Engineer: The target is a DUF1207 domain-containing protein from unclassified Planctomycetota, possibly just one domain of it. Its sequence is: MPVRGTGDQERRWNFAARWLPGIPVERAEVRLTGTYRLRPGLYVGVEYNPLADDVGLLANWRVFDETEQRPMLMLGTSSDRIGTASGRAYYATIAKDLEQLIDLPIAPYFGTAYGEWDSKFELIGGLGIRWRSDLVSTHVYDGYNLHHMLDWYWDSDYRLGAVLAQQGDDYYAGVSVGVGL

The starting minibinder is: DLERIAEKLREIFRKLKRMFTASDEEFDRLREEVREIMLEILEEAGLEEFGEFFLKYLESFFKSIKFVKKLKQ

Folding the sequences together gives this model.
Amino acid sequence: MPVRGTGDQERRWNFAARWLPGIPVERAEVRLTGTYRLRPGLYVGVEYNPLADDVGLLANWRVFDETEQRPMLMLGTSSDRIGTASGRAYYATIAKDLEQLIDLPIAPYFGTAYGEWDSKFELIGGLGIRWRSDLVSTHVYDGYNLHHMLDWYWDSDYRLGAVLAQQGDDYYAGVSVGVGL
Amino acid sequence: DLERIAEKLREIFRKLKRMFTASDEEFDRLREEVREIMLEILEEAGLEEFGEFFLKYLESFFKSIKFVKKLKQ
């Protein structure tokens, strides 16, 4: 779960579910996550993929914060990219919210990931776009495919999302929900 | 210069928006224009060595637009 621009959720607990009906890889079809904030910028948790009967570690650490001139740095680990049947990824990204600098509501990120499925490093990146104070899209390139998420926050702690996941020439539409406590 | 980069980014988004309703010929022209603008941005930002990556990102985005257009038929 790479960077969503600047600033993380402030809640101690975060739970989410994502459902991609029909995607041919069982690990990707249903994804449940729970994370705990150990300190500002540091989260640990678990991912559960019930259709693959798989459990994995999640960890994400903002090593240093964004400043007006410098992007933030984030390190983390999760399951490997959407579409892989097994294996973990380890990633490092920089991110910056560009709104103050160029008056556009965008937050790009860029970095690299090592994925166990293919045993190689790939460049990765993404773009967050704020359409409204409560509506954000995220466009994630995992080194192979581009995925699109559109999240609506009906409260600062709750979100509903639409997902469009690319797998080569095929696309799988889905939904997600999240809550911070 | 940040203002020039911002203007080029706005142009990219404007062209991407047009690609959703473009004919096949216009789509291909817009694709080449967006690719060119991206390379100009990367050069001004000192990121030209990552050009291949950013162009792959853009190509995936163009493919996504084509998919969305097909759904509207």

Where does it sit?

Analyst: On a largely hydrophobic site made of strands and a neighboring helix. Binder helix 1 meets the target around I102 and L104, while helix 3 crosses the strands from F110 to Y171. Every structure here, and every gain, loss or tie, is a computational estimate rather than a measurement. Each step edits the baseline, meaning the best design so far.

Engineer: The first step is A6→G + L9→I + F67→Y. In helix 1, A6 touches target I102 and L9 touches L104. In helix 3, F67 lies against target L164 and Y171.

Analyst: It ranks better and becomes the baseline. I9 and Y67 keep their predecessors' partners, while G6 only grazes I102 and L104. Binder L2 loses target I102, and binder Y57 loses G126. The contacts don't explain the gain, and no single edit can take credit.

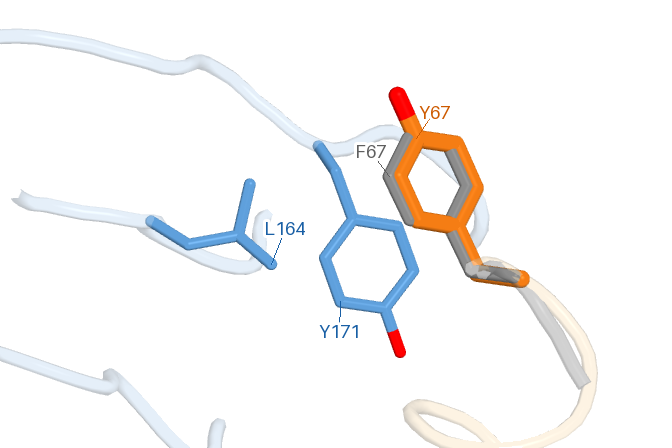
F67→Y beside target L164 and Y171, with the old side chain gray, the new one orange and target residues blue. Throughout, dashed lines are the polar contacts of just the one model drawn; a bond that most other predictions lack is treated as absent in the text.

Engineer: What about F50→I + Y57→F + S64→Q? Loop residue F50 touches target F110. In helix 3, Y57 meets Y141 and L146 and hydrogen-bonds to the H139 backbone, while S64 hydrogen-bonds to H148 and Y171.

Analyst: That ranks far worse, with no reliable placement of the binder. Glutamine may be too long for serine's niche, but the other edits could also be responsible.

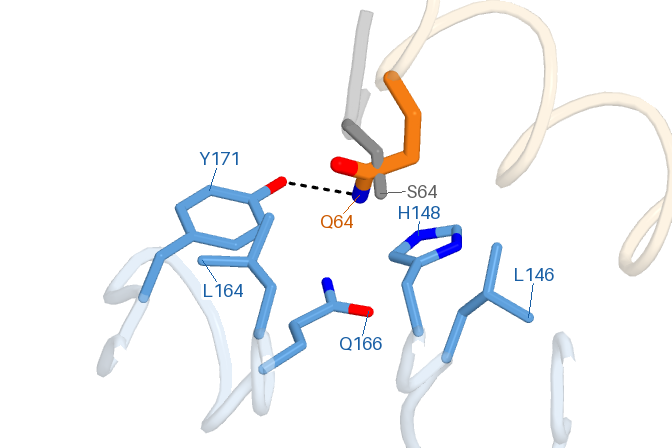
S64→Q among target L146, H148, L164, Q166 and Y171.

Engineer: Next is L2→I + F53→P. L2, in helix 1, touches target L101. F53, in helix 3, nestles among F110, L123, I124 and Y141.

Analyst: The modelled interaction gets much weaker. I2 hardly reaches the target, P53 keeps only L123, and binder Y57 loses its hydrogen bond. Proline probably both empties the ring's space and disturbs the helix.

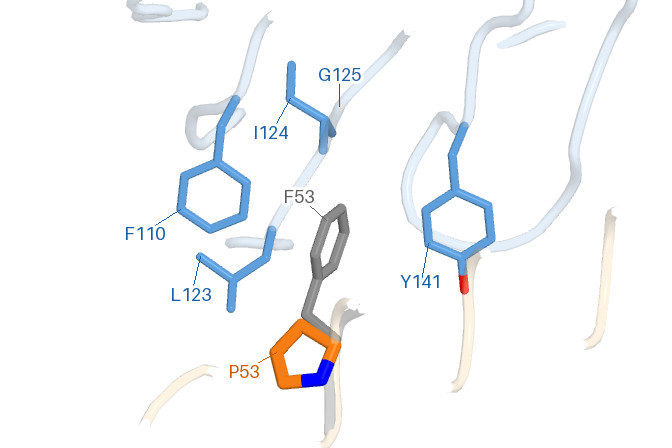
F53→P near target F110, L123, I124, G125 and Y141.

Engineer: And Y57→V + S64→H? These replace the tyrosine bonded to target H139 and the serine bonded to H148 and Y171.

Analyst: By the score, it is far inferior. V57 touches only Y141, and H64 leans on H148 and L164 without serine's hydrogen bonds. Binder S60 and Y67 also lose Y141 and L164 respectively, suggesting that the bulky histidine displaces the helix.

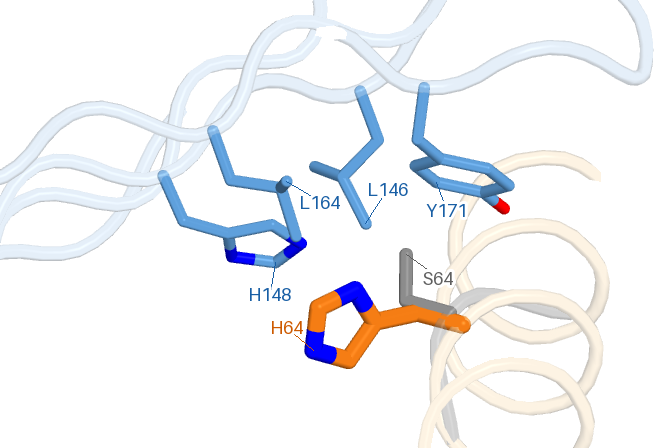
S64→H with target L146, H148, L164 and Y171.

Engineer: In F50→Q + Y67→Q, glutamine replaces the ring on target F110 and the ring on L164 and Y171. How does that fare?

Analyst: Much worse in the ranking. Q50 finds no lasting partner, and Q67 retains only Y171. Polar amides likely cover these hydrophobic patches poorly.

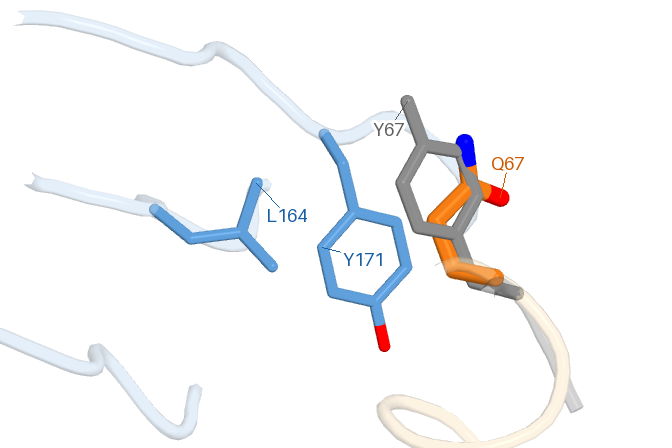
Y67→Q next to target L164 and Y171.

Engineer: Then comes F50→Y + F53→E. Both phenylalanines touch target F110, and F53 also reaches L123, I124 and Y141.

Analyst: The variant is far inferior by the score, and its position on the target is uncertain. Burying glutamate's charge among nonpolar groups is a plausible cause, so this says little about tyrosine at 50.

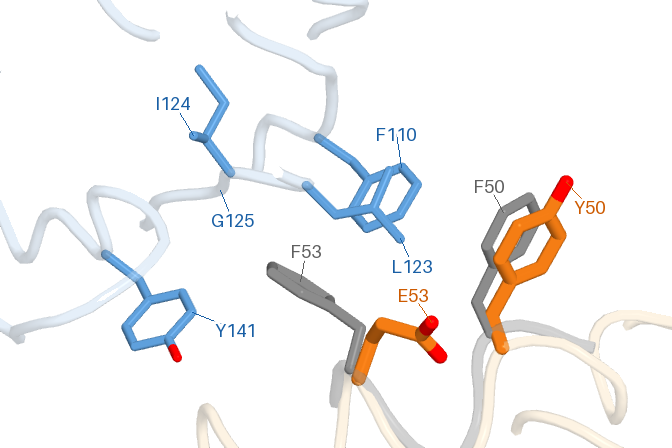
F53→E + F50→Y near target F110, L123, I124, G125 and Y141.

Engineer: How about S60→P + F61→Y, midway along helix 3? S60 rests against target Y141 and L146, and F61 against H139, L146 and H148.

Analyst: It ranks far below the baseline, and no dependable complex emerges. Proline lacks the backbone NH that a helix needs and may kink it, masking any effect of the tyrosine.

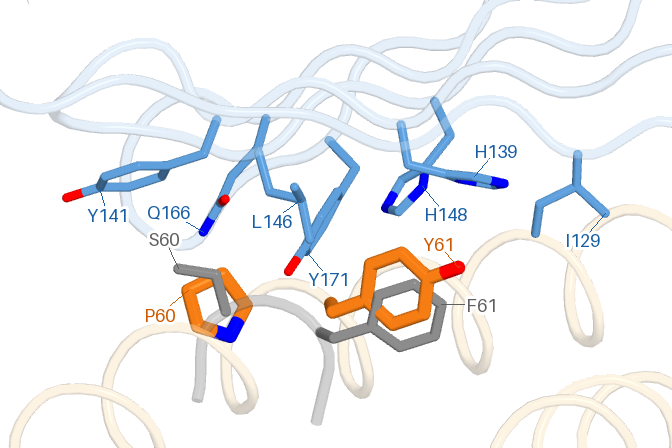
F61→Y + S60→P amid target H139, Y141, L146 and H148.

Engineer: Now Y57→M + F61→M. Both rings touch target L146, with Y57 also on Y141 and bonded to H139, and F61 on H139 and H148.

Analyst: The modelled interaction gets stronger, so the baseline takes both edits. M57 touches Y141, and M61 touches L146 and H148. Binder K63 and S64 gain packing against target Y171, though K63 loses its hydrogen bond to G168. Flexible methionines may let the helix settle more snugly. The bond to H139 is evidently dispensable in this combination.

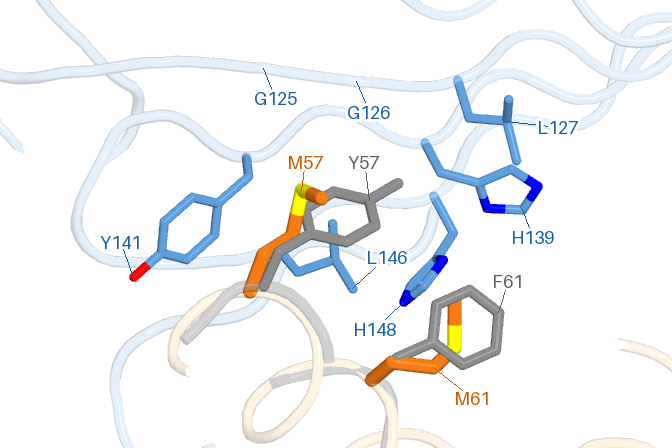
Y57→M + F61→M beside target L127, H139, Y141, L146 and H148.

Engineer: What happens with K56→M + S64→R? K56, in helix 3, just brushes target Y141 and G143. S64 is tucked against H148 and Y171, hydrogen-bonding to both.

Analyst: The ranking falls sharply, and the binder can't be placed with confidence. Glutamine, histidine and arginine at 64 all suggest a space too tight for large side chains, although none comes as a lone edit.

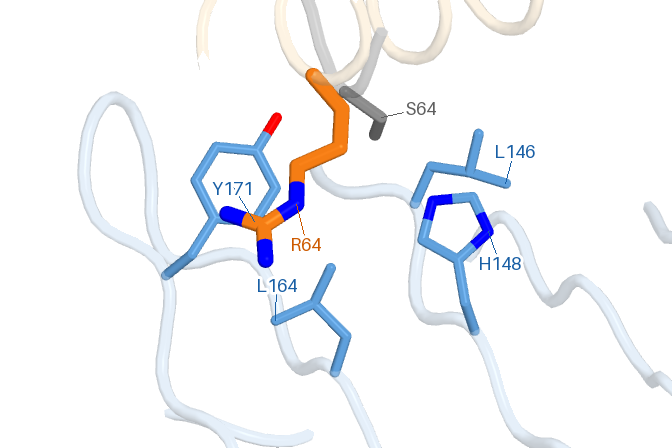
S64→R laid onto the earlier design's pose, with target L146, H148, L164 and Y171.

Engineer: Take F50→I + M61→Q. F50 now touches target F110 and L123, and M61 lies on L146 and H148.

Analyst: That is greatly inferior by the score, with no trustworthy binding geometry. Glutamine is close to methionine in size but polar, which may suit L146 badly. Isoleucine may also lack the reach of the ring it replaces.

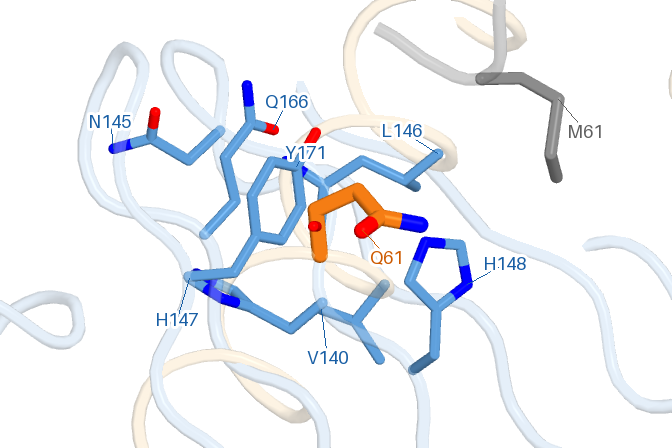
M61→Q laid onto the earlier design's pose, near target L146, H148 and Y171.

Engineer: And D1→S + K69→A? Neither the N-terminal D1 nor K69 in helix 3 has a persistent target contact.

Analyst: It ranks about level, and the baseline stays. The replacements don't engage the target either, which probably explains the tie.

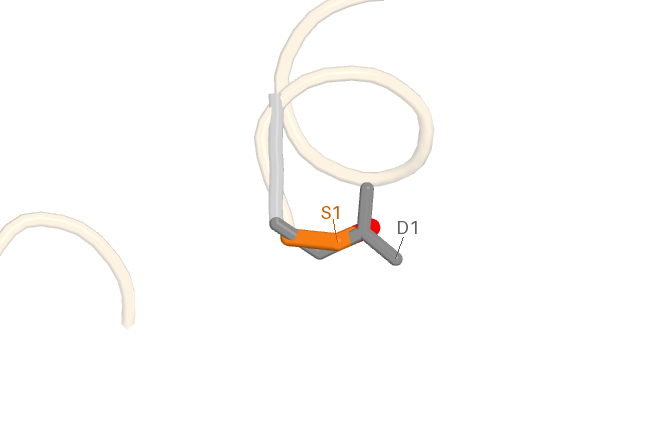
D1→S, with no target residue close enough to draw.

Engineer: Back in helix 1, there is L2→M + I9→K. L2 touches target L101, and I9 touches L104.

Analyst: Here the modelled interaction is far weaker. M2 and K9 merely skim the target, binder F13 loses I106 and L127, and binder S60 loses Y141. A charge at this oily patch probably loosens the whole helix.

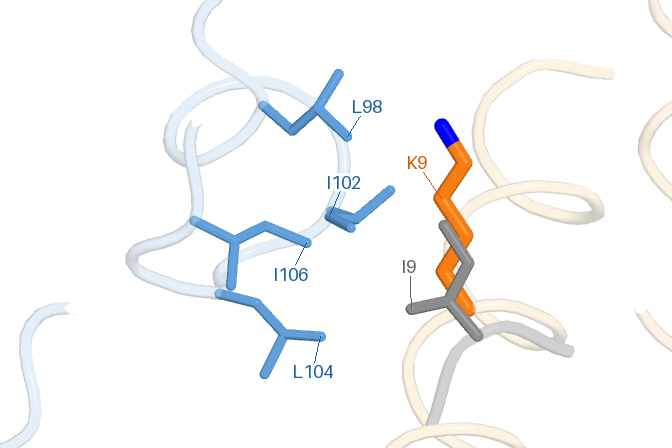
I9→K facing target L98, I102, L104 and I106.

Engineer: What of E43→K + S60→N? E43, in helix 2, has no regular target partner, while S60 touches Y141 and L146.

Analyst: The modelled interaction is essentially unchanged, so neither edit is kept. K43 stays out of contact. N60 keeps L146 and trades Y141 for a hydrogen bond to Q166, while binder K56 picks up Y141. The new bond may only repay the cost of shedding water.

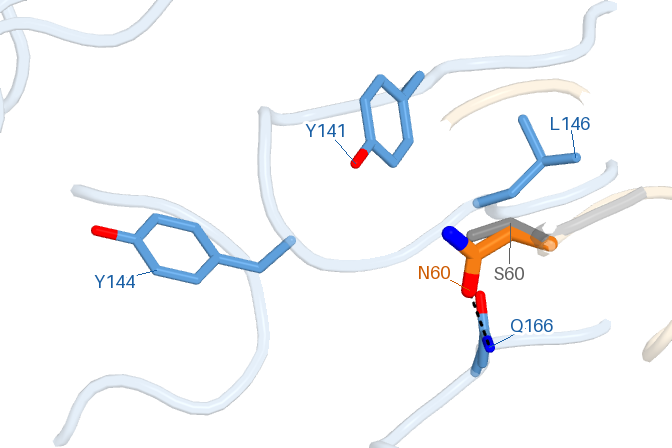
S60→N with target Y141, Y144, L146 and Q166.

Engineer: Consider M57→N + S60→Y + M61→F. M57 touches target Y141, S60 touches Y141 and L146, and M61 touches L146 and H148.

Analyst: This ranks much worse, and the binding arrangement is unresolved. Phenylalanine at 61 is accommodated in the starting design, so crowding by Y60 or the polarity of N57 seems the likelier cause.

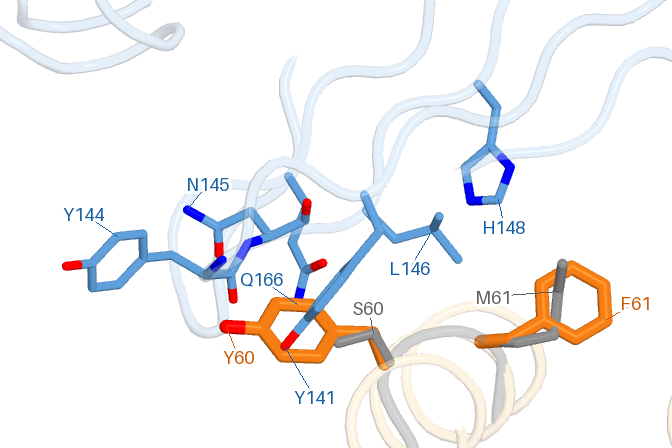
S60→Y + M61→F laid onto the earlier design's pose, near target Y141, Y144, L146 and H148.

Engineer: How does F50→K + F53→P do? The two rings share target F110 and L123, and F53 adds I124 and Y141.

Analyst: The score puts it far behind. K50 makes no stable contact, P53 again holds only L123, and binder S60 loses Y141. Removing both rings likely leaves this hydrophobic patch uncovered.

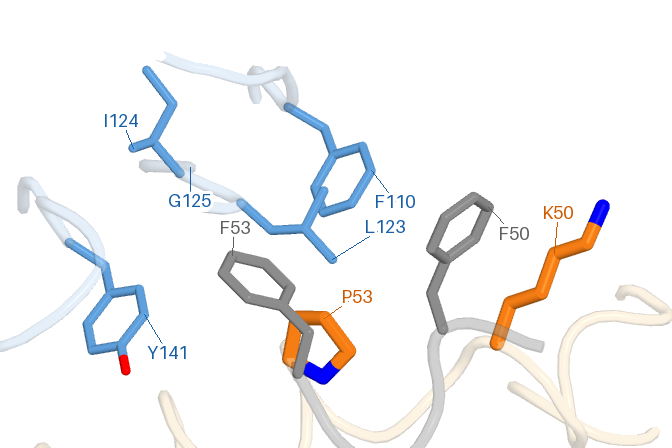
F53→P + F50→K near target F110, L123, I124, G125 and Y141.

Engineer: And F13→I + K63→T + Y67→E? F13, in helix 1, touches target I106 and L127. In helix 3, K63 forms a salt bridge with D169 and touches Y171, while Y67 covers L164 and Y171.

Analyst: The modelled interaction weakens greatly. I13 only grazes L104, and T63 and E67 keep just Y171. Lost hydrophobic coverage and the lost salt bridge may both contribute, and glutamate could be repelled by D169.

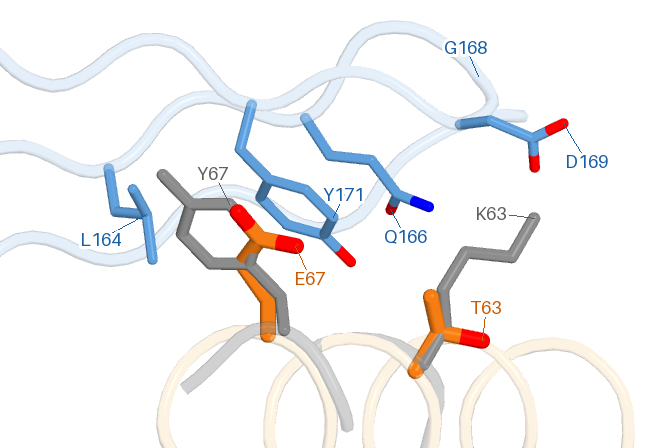
K63→T + Y67→E beside target L164, Q166, G168, D169 and Y171.

Engineer: Which design is best overall?

Analyst: The one carrying A6→G + L9→I + Y57→M + F61→M + F67→Y. It ranks better than the start and has a confidently predicted interface. Its sequence is: DLERIGEKIREIFRKLKRMFTASDEEFDRLREEVREIMLEILEEAGLEEFGEFFLKMLESMFKSIKYVKKLKQ

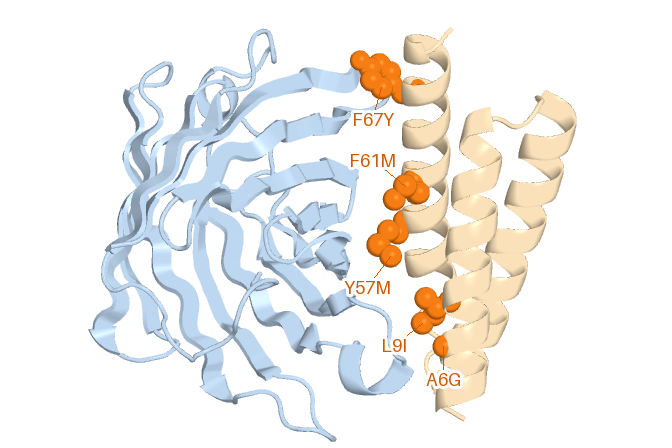
The whole final complex, with the target pale blue, the binder pale orange and side chains that differ from the start as orange spheres.

Engineer: So what does this target want from a binder?

Analyst: Since the edits come in groups, advice on single positions is inference. The predictions favor hydrophobic residues at binder positions 2, 9 and 13, covering target L101, L104, I106 and L127, with R10 bonding to the I102 backbone. They favor phenylalanines at 50 and 53 over target F110 and L123, supported by F54 on F110, and the methionine pair at 57 and 61 over Y141, L146 and H148.

Farther along, they favor serine or asparagine at 60, lysine at 63 for target D169, serine at 64 for hydrogen bonds to H148 and Y171, and an aromatic ring at 67 against L164 and Y171. Positions 1, 43 and 69 look tolerant. They disfavor proline in helix 3, bulky side chains at 60 or 64, and charges or polar amides in place of the hydrophobic contacts.